The target was a DNA-binding protein from Pseudonocardiaceae, possibly just one domain of it.

Target sequence: MTNQQPLVYSVHQTASQLGVDPATPYRAIREDAFPALKIRSRYAVPTKAMEMLMDEAVDRGGLVDVAELVRQRRDEKELNRLSPGWRR

Starting nanobody, numbered sequentially along the chain: QVQLQESGGGLVQAGGSLRLSCAASGTINNIVLMGWYRQAPGKEREFVATIRRDGYTNYADSVKGRFTISRDNAKNTVYLQMNSLKPEDTAVYYCAVLPLREGGGLYLEKYWGQGTQVTVSS

The two are predicted to dock like this:
């Protein structure tokens, strides 16, 4: 069991995993439409956030807008902090 | 725009092996995630394994060490090698793929295969 990944991906690594030009994730991050952390002067994408995005997209049907999914997850975390049982 | 064809299912004795394949065709330049799910009679569909474009894999606990997922990006094909099969593995196995689409934003759209039956007899 040696299937390892880093705690974060660079923007270039993220672009490679998505199969897109690096400008795409960089633009999405600046528009607050993709999960990222700012570490010193660079953006990094948490690997868990990538996994959670993909898992949620699989669980939903139809066409999923990544920006809306990211914003919805942020709102969902706020609701859980205030009233964890409400979601049931 | 994306079509999936599963193959490799069948009847096998407990302890045996099967290899499932799922070929994706159509407009498929950016498949971020490919995977396998299964559904036994009277049960909900459950996660089996996924593999990302970079080769990173995830497995359900019930299949770890027995099943191996792989993908061939040139053929847009995902495989599931199933070893040490048990009667509890009996199910319809569904291929799923998650292509990324650009169009004023980033979009994900999941596609399912029609399923292939795996039956493990004791």
């Amino acid at each position: 069991m040696t299937n390892q990944q880093p705690l974060v991906y660079s923007v270039h690594q993220t672009a490679s995993q998505l199969g897109v030009d690096p400008a795409t994730p960089y633009r999405a991050i600046r528009e607050d439409a993709f999960p990222a952390l700012k570490i010193r002067s660079r953006y990094a994408v948490p690997t868990k956030a990538m996994e959670m995005l993909m898992d949620e997209a699989v669980d939903r049907g139809g066409l999923v807008d990544v920006a809306e999914l990211v914003r919805q997850r942020r709102d969902e975390k706020e609701l859980n902090r205030l009233s964890p049982g409400w979601r049931r | 725009q994306v079509q999936l064809q599963e193959s490799g299912g069948g009847l096998v004795q407990a302890g045996g092996s099967l290899r499932l394949s799922c070929a994706a065709s159509g407009t498929i330049n950016n498949i971020v995630l490919m995977g396998w799910y299964r559904q036994a009679p009277g049960k909900e569909r459950e996660f089996v394994a996924t593999i990302r474009r970079d080769g990173y894999t995830n497995y359900a606990d019930s299949v770890k060490g027995r099943f191996t997922i792989s993908r061939d990006n040139a053929k847009n094909t995902v495989y599931l090698q199933m070893n040490s099969l048990k009667p509890e593995d009996t199910a319809v196995y569904y291929c799923a793929v998650l292509p990324l689409r650009e169009g004023g934003g980033l979009y994900l759209e999941k596609y399912w295969g029609q399923g292939t039956q795996v039956t493990v007899s004791s």

Nothing here was measured: every structure and every effect on binding is a computed prediction.

With the starting design as the baseline, the first edit, E102F, kept predicted affinity about where it was. In the binder's CDR3, E102 had rested against the target's V20 and hydrogen-bonded to T24. Phenylalanine kept the V20 contact but could not make the hydrogen bond, which suggests that bond was dispensable. The starting design remained the current lead.

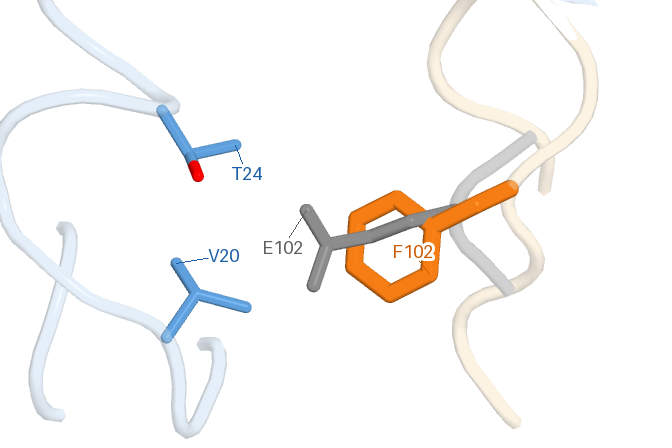
E102F beside the target's V20 and T24, with the old side chain in gray, the new one in orange and target residues in blue. The close-ups each come from a single predicted structure, whose polar contacts are dashed; some don't hold up in repeat predictions, and the text doesn't count them.

T57D, in CDR2, was predicted to be neutral for binding and was not kept. Threonine had made backbone and side-chain hydrogen bonds with the target's N3, whereas aspartate gave these up and touched M1. Chain ends are often flexible, which may be why the exchange mattered little.

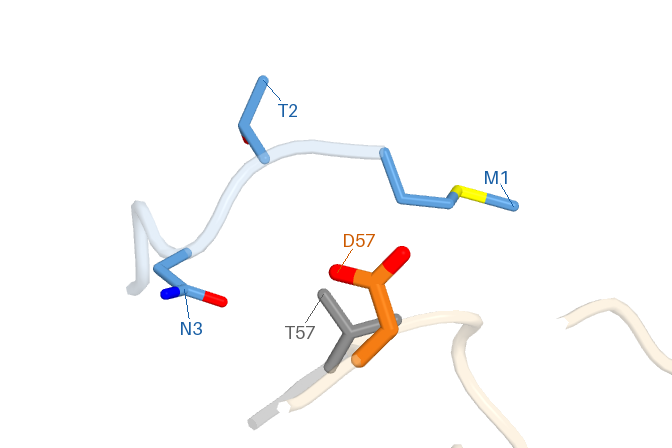
T57D with the target's M1, T2 and N3.

After L106V, the modelled interface was plausibly less stable. This CDR3 leucine had reached the target's T24, F34 and V66 while forming a backbone hydrogen bond with V66. Valine held on to V66 but lost T24 and F34. It was probably too short to fill this largely hydrophobic pocket, and leucine stayed.

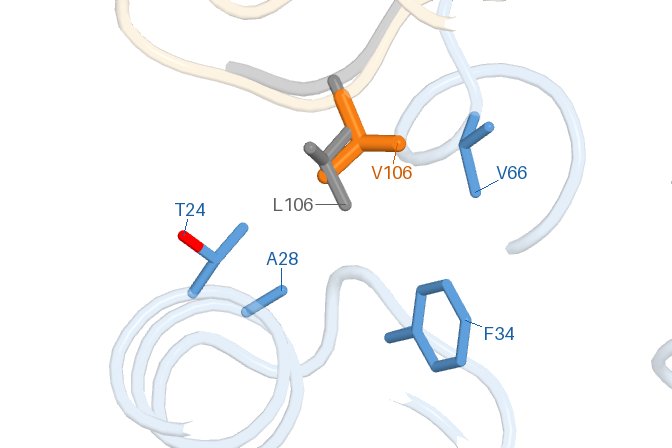
L106V with the target's T24, A28, F34 and V66.

My guess from the prediction is that R53P weakened binding. The CDR2 arginine had hydrogen-bonded to the backbone of the target's S16 and lain along Q17 and G19. Proline, which has no hydrogen bond donor and little reach, only grazed Q17. A new bond from the binder's D54 to the target's Y9 apparently did not compensate, and the edit was dropped.

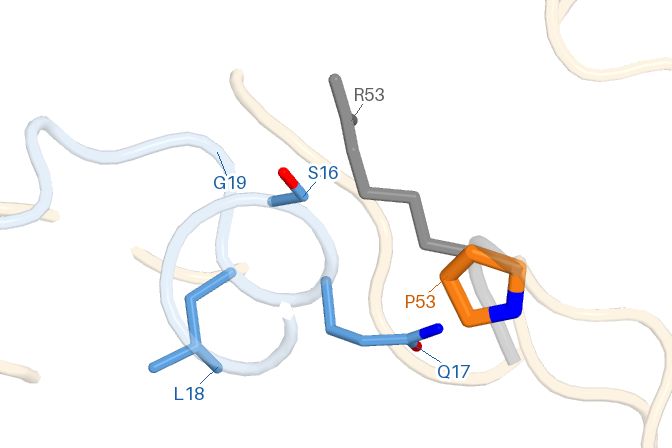
R53P with the target's S16, Q17, L18 and G19.

With L106F, the predicted complex seemed far more loosely bound. The ring kept leucine's contacts and added the target's L18, V20, P25 and A28, but elsewhere the binder's E102 lost its bond to T24 and its Y56 lost touch with Q4. A ring may be too bulky to sit comfortably here, however many neighbors it reaches. The current lead was unchanged.

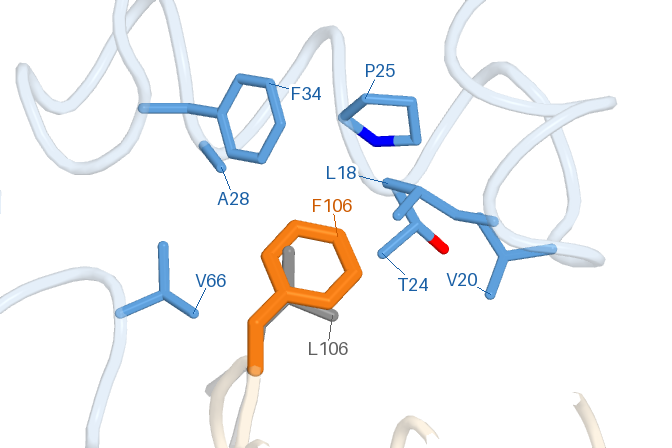
L106F among the target's L18, V20, T24, P25, A28, F34 and V66.

Against the current lead, R52I, Y56N and L98Y together lowered predicted affinity sharply. In CDR2, R52 had hydrogen-bonded to the target's Q5 and Y9, and Y56 had covered N3, Q4 and Q5. In CDR3, L98 had leaned on the target's M54 and A57. Isoleucine cannot make arginine's bonds, asparagine offers less surface and tyrosine needs more room. The discarded variant could not be placed reliably on the target, so no single edit can be blamed.

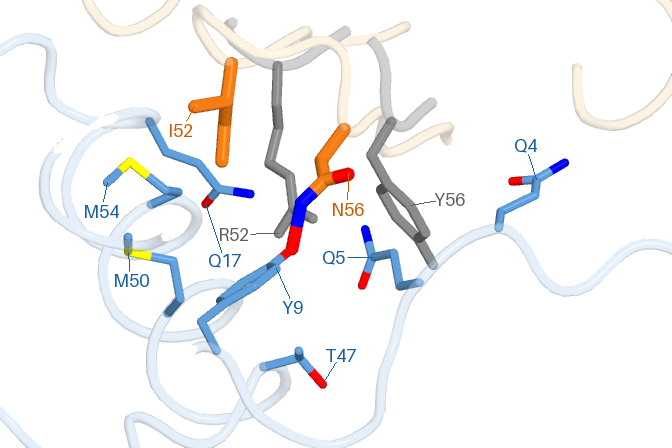
R52I and Y56N with the target's Q4, Q5, Y9, Q17, T47, M50 and M54.

The combination of N30F, D54T and L106N was predicted to be very unfavorable for binding and was also set aside. The binder's N30, in CDR1, had touched the target's G19, and its D54 had hydrogen-bonded to Q17. No trustworthy binding arrangement emerged. Putting a polar amide in the pocket by the target's F34 and V66 is one possible cause, but the other edits may have contributed.

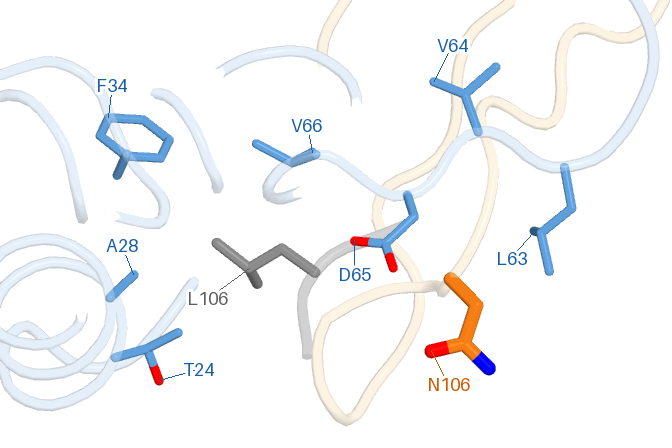
L106N, laid onto the earlier design's pose, with the target's T24, A28, F34 and L63 to V66.

After V32L, L100V and E109Q, the modelled interface was plausibly more stable, and this variant became the current lead. In CDR1, the longer L32 kept the target's L18 and M54 and also reached Q17. In CDR3, V100 still touched L18, while Q109 shed a negative charge and stayed against G62 and L63. Elsewhere, the binder's D54 gained a hydrogen bond to Y9 and its Y107 met V64, though its R53 left G19. Better packing or the lost charge could have helped, but the edits were never tested separately.

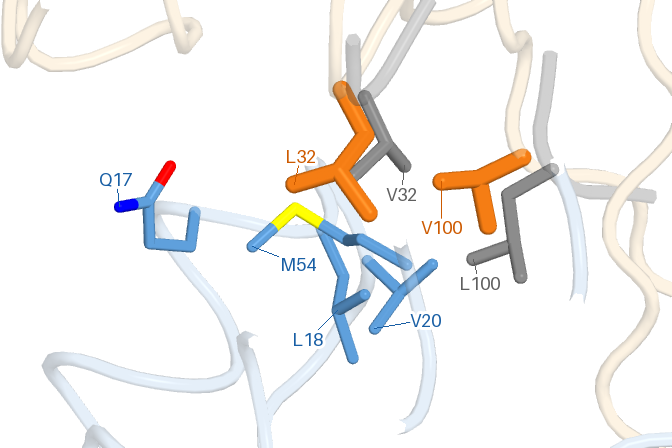
V32L and L100V with the target's Q17, L18, V20 and M54.

I would guess from the model that E102R, L106Q and L108Y together greatly weakened binding. The binder's L108 had sat against the target's A57 and V66, with a backbone hydrogen bond to V64. The variant reversed a charge and put polar groups at both leucine sites, which may have suited their greasy surroundings poorly. Its position on the target was too uncertain to read contacts from, and it was not kept.

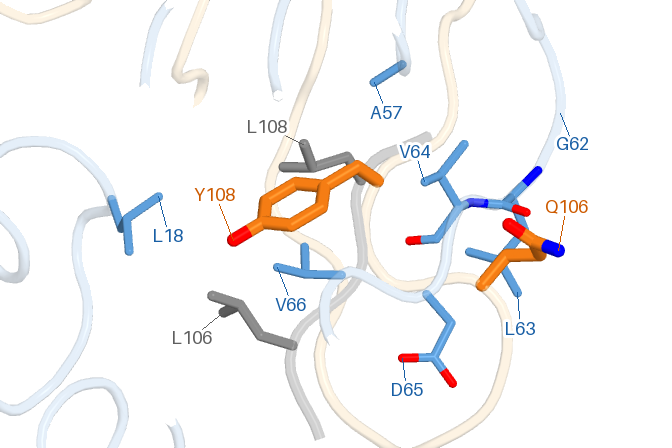
L108Y and L106Q, laid onto the earlier design's pose, with the target's L18, A57 and G62 to V66.

With Y56F, the predicted complex seemed just as tightly bound. Phenylalanine covered the target's N3, Q4 and Q5 as tyrosine had, so the hydroxyl appeared to add little to what the ring provided. The current lead kept its tyrosine.

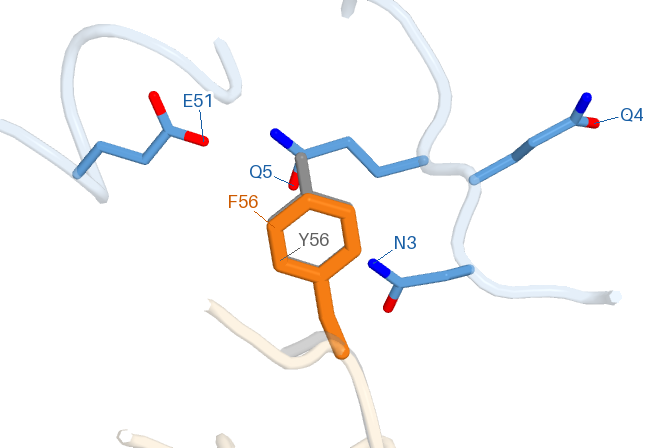
Y56F with the target's N3, Q4, Q5 and E51.

Relative to the current lead, E102R alone lowered predicted affinity and was rejected. Arginine lost the hydrogen bond to the target's T24 and hardly brushed V20 or T24, although the binder's R52 gained a salt bridge with the target's E51. Since phenylalanine had lost that same hydrogen bond harmlessly, the weaker V20 contact or the positive charge is the likelier explanation.

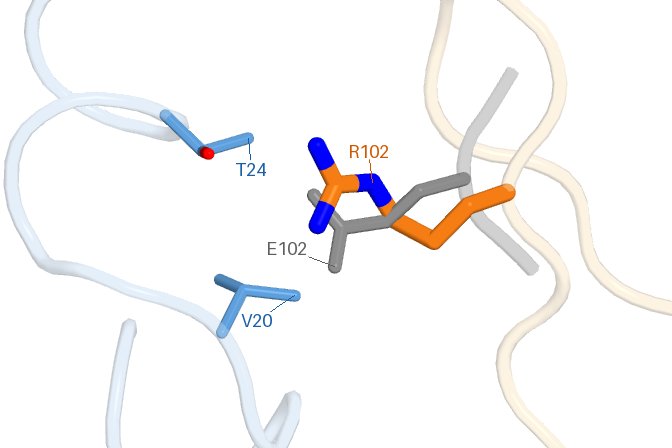
E102R with the target's V20 and T24.

K110A, in CDR3, was predicted to be favorable for binding. Lysine had lain against the target's V58 and hydrogen-bonded to its backbone. Alanine instead touched G61 and formed a backbone hydrogen bond with G62. The binder's L98 and its framework residues Y37 and W112 all gained contact with V58, while its R53 slipped off Q17. Removing the long side chain seems to have let the surfaces close together, and the edit joined the current lead.

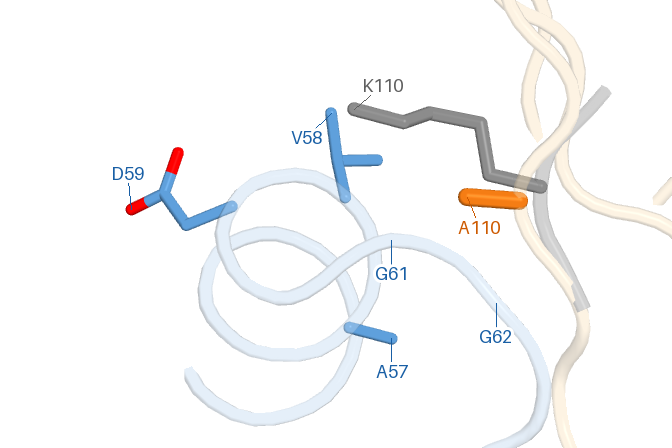
K110A with the target's A57, V58, D59, G61 and G62.

After L108F, the modelled interface was plausibly more stable, making this the current lead. Phenylalanine kept the target's A57 and V66 and the backbone bond to V64, and extended to L18, L53 and M54. It probably filled hydrophobic space that leucine had left empty. The neighbors adjusted too: the binder's N30 bonded to the backbone of L18, its L106 reached L18, and its R53 switched its backbone partner from S16 to Q17. The binder's L32 and L33 lost contact with Q17 and M54, respectively.

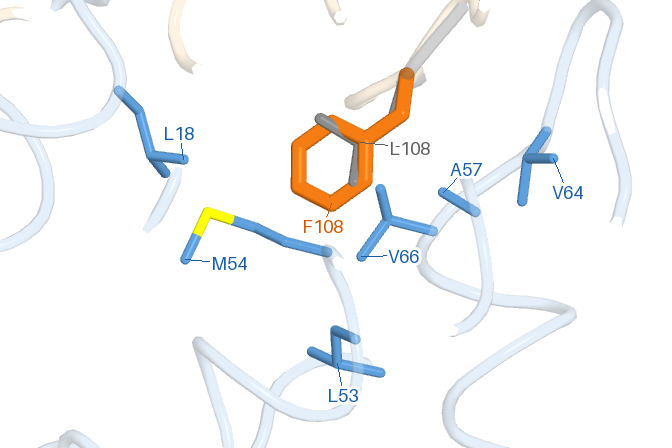
L108F among the target's L18, L53, M54, A57, V64 and V66.

My reading of the prediction is that L106F, tried on this new background, weakened binding. The ring touched the same target residues as leucine, L18, T24, F34 and V66, and kept the backbone bond. The contacts alone do not explain the loss, though it agrees with the earlier hint that this pocket prefers leucine's size and shape. Leucine was retained.

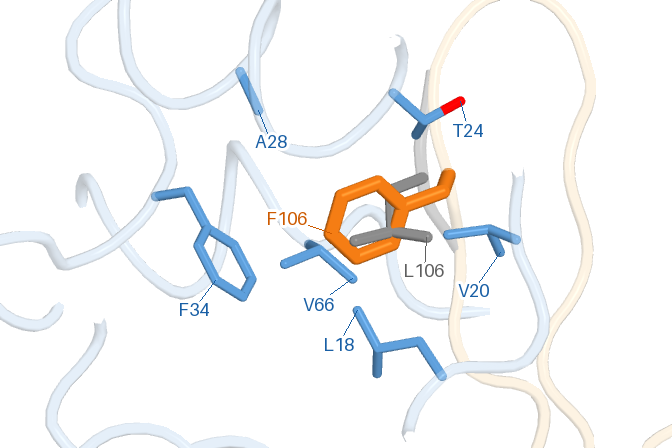
L106F with the target's L18, V20, T24, A28, F34 and V66.

With N30S, L106D and A110Q, the predicted complex seemed much more loosely bound. The binder's N30 had been hydrogen-bonding to the backbone of the target's L18 and G19, which a shorter serine might not reach. Aspartate brought charge to the hydrophobic pocket, and glutamine restored bulk near the target's G61. Any of these could have hurt, but the model gave no dependable placement, and none was carried forward.

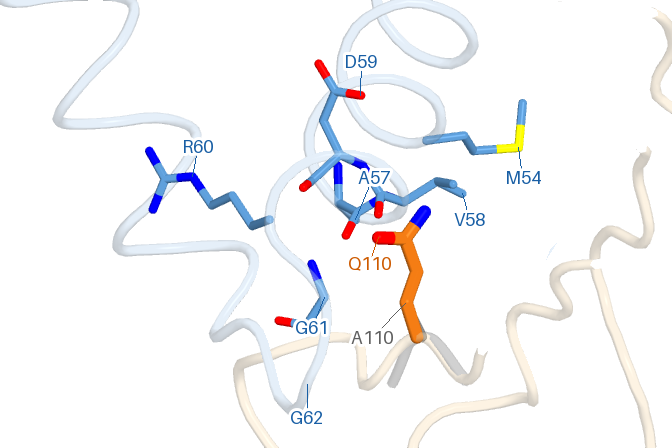
A110Q, laid onto the earlier design's pose, with the target's M54 and A57 to G62.

Taking the current lead as the baseline, A110S left predicted affinity about level. Serine preserved the contact with the target's G61 and the backbone bond with G62, and its hydroxyl added a bond to the G62 backbone. That brought no clear gain, so small size was probably what counted. Alanine stayed.

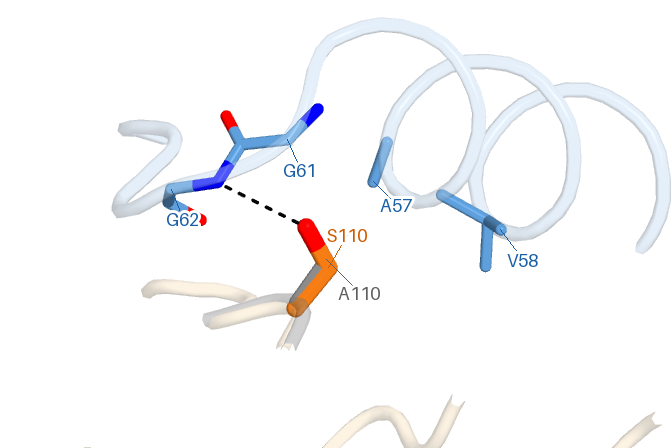
A110S with the target's A57, V58, G61 and G62.

E102D was predicted to be neutral for binding and was not adopted. The shorter acid still touched the target's V20 and hydrogen-bonded to T24, now also resting against it. This fits the idea that position 102 accepts quite different side chains if they stay against V20 and are not positively charged.

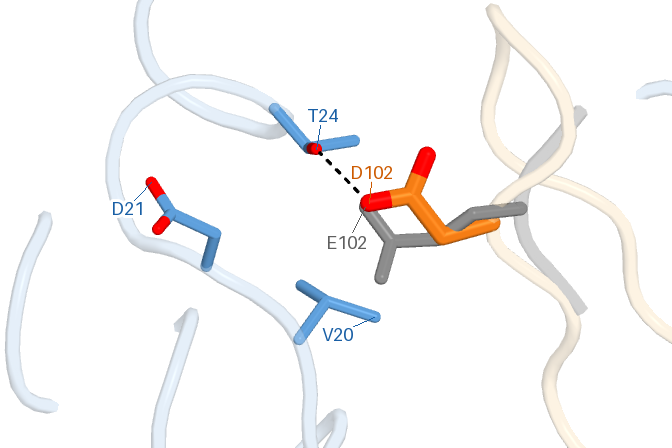
E102D with the target's V20, D21 and T24.

The best design overall carried V32L, L100V, L108F, E109Q and K110A. It was predicted to bind far better than the starting nanobody, with a confidently modelled interface.

Final sequence: QVQLQESGGGLVQAGGSLRLSCAASGTINNILLMGWYRQAPGKEREFVATIRRDGYTNYADSVKGRFTISRDNAKNTVYLQMNSLKPEDTAVYYCAVLPVREGGGLYFQAYWGQGTQVTVSS

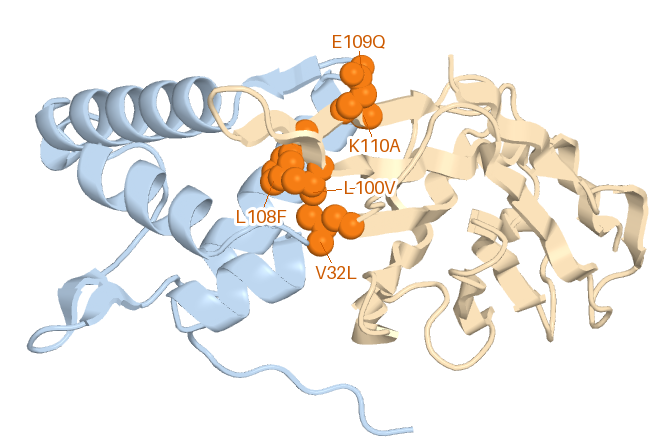
The whole final complex, with the target in pale blue, the binder in pale orange and side chains that differ from the start as orange spheres.

Against this target, the predictions favor a CDR3 that pairs its backbone with the target's G62, V64 and V66 and fits side chains of the appropriate size into the surface alongside. Binder position 108 did best with phenylalanine, reaching the target's L18, L53, M54, A57 and V66. Position 106 favored leucine, next to the target's T24 and F34. Position 110 favored alanine or serine, apparently leaving room for the binder's Y37, L98 and W112 around the target's V58.

Around that core, the predictions favor keeping R53, which bonded to the target's backbone near Q17. The binder's N30, R52 and D54 supplied further hydrogen bonds, though they were only changed in combinations. There was more freedom at 56 (tyrosine or phenylalanine), 57 (threonine or aspartate) and 102 (either acid or phenylalanine).

The modelled results argue against valine or phenylalanine at 106, proline at 53, arginine at 102 and lysine at 110. Polar or charged residues at 106 also look risky, since every variant carrying one fared very poorly, though always alongside other edits.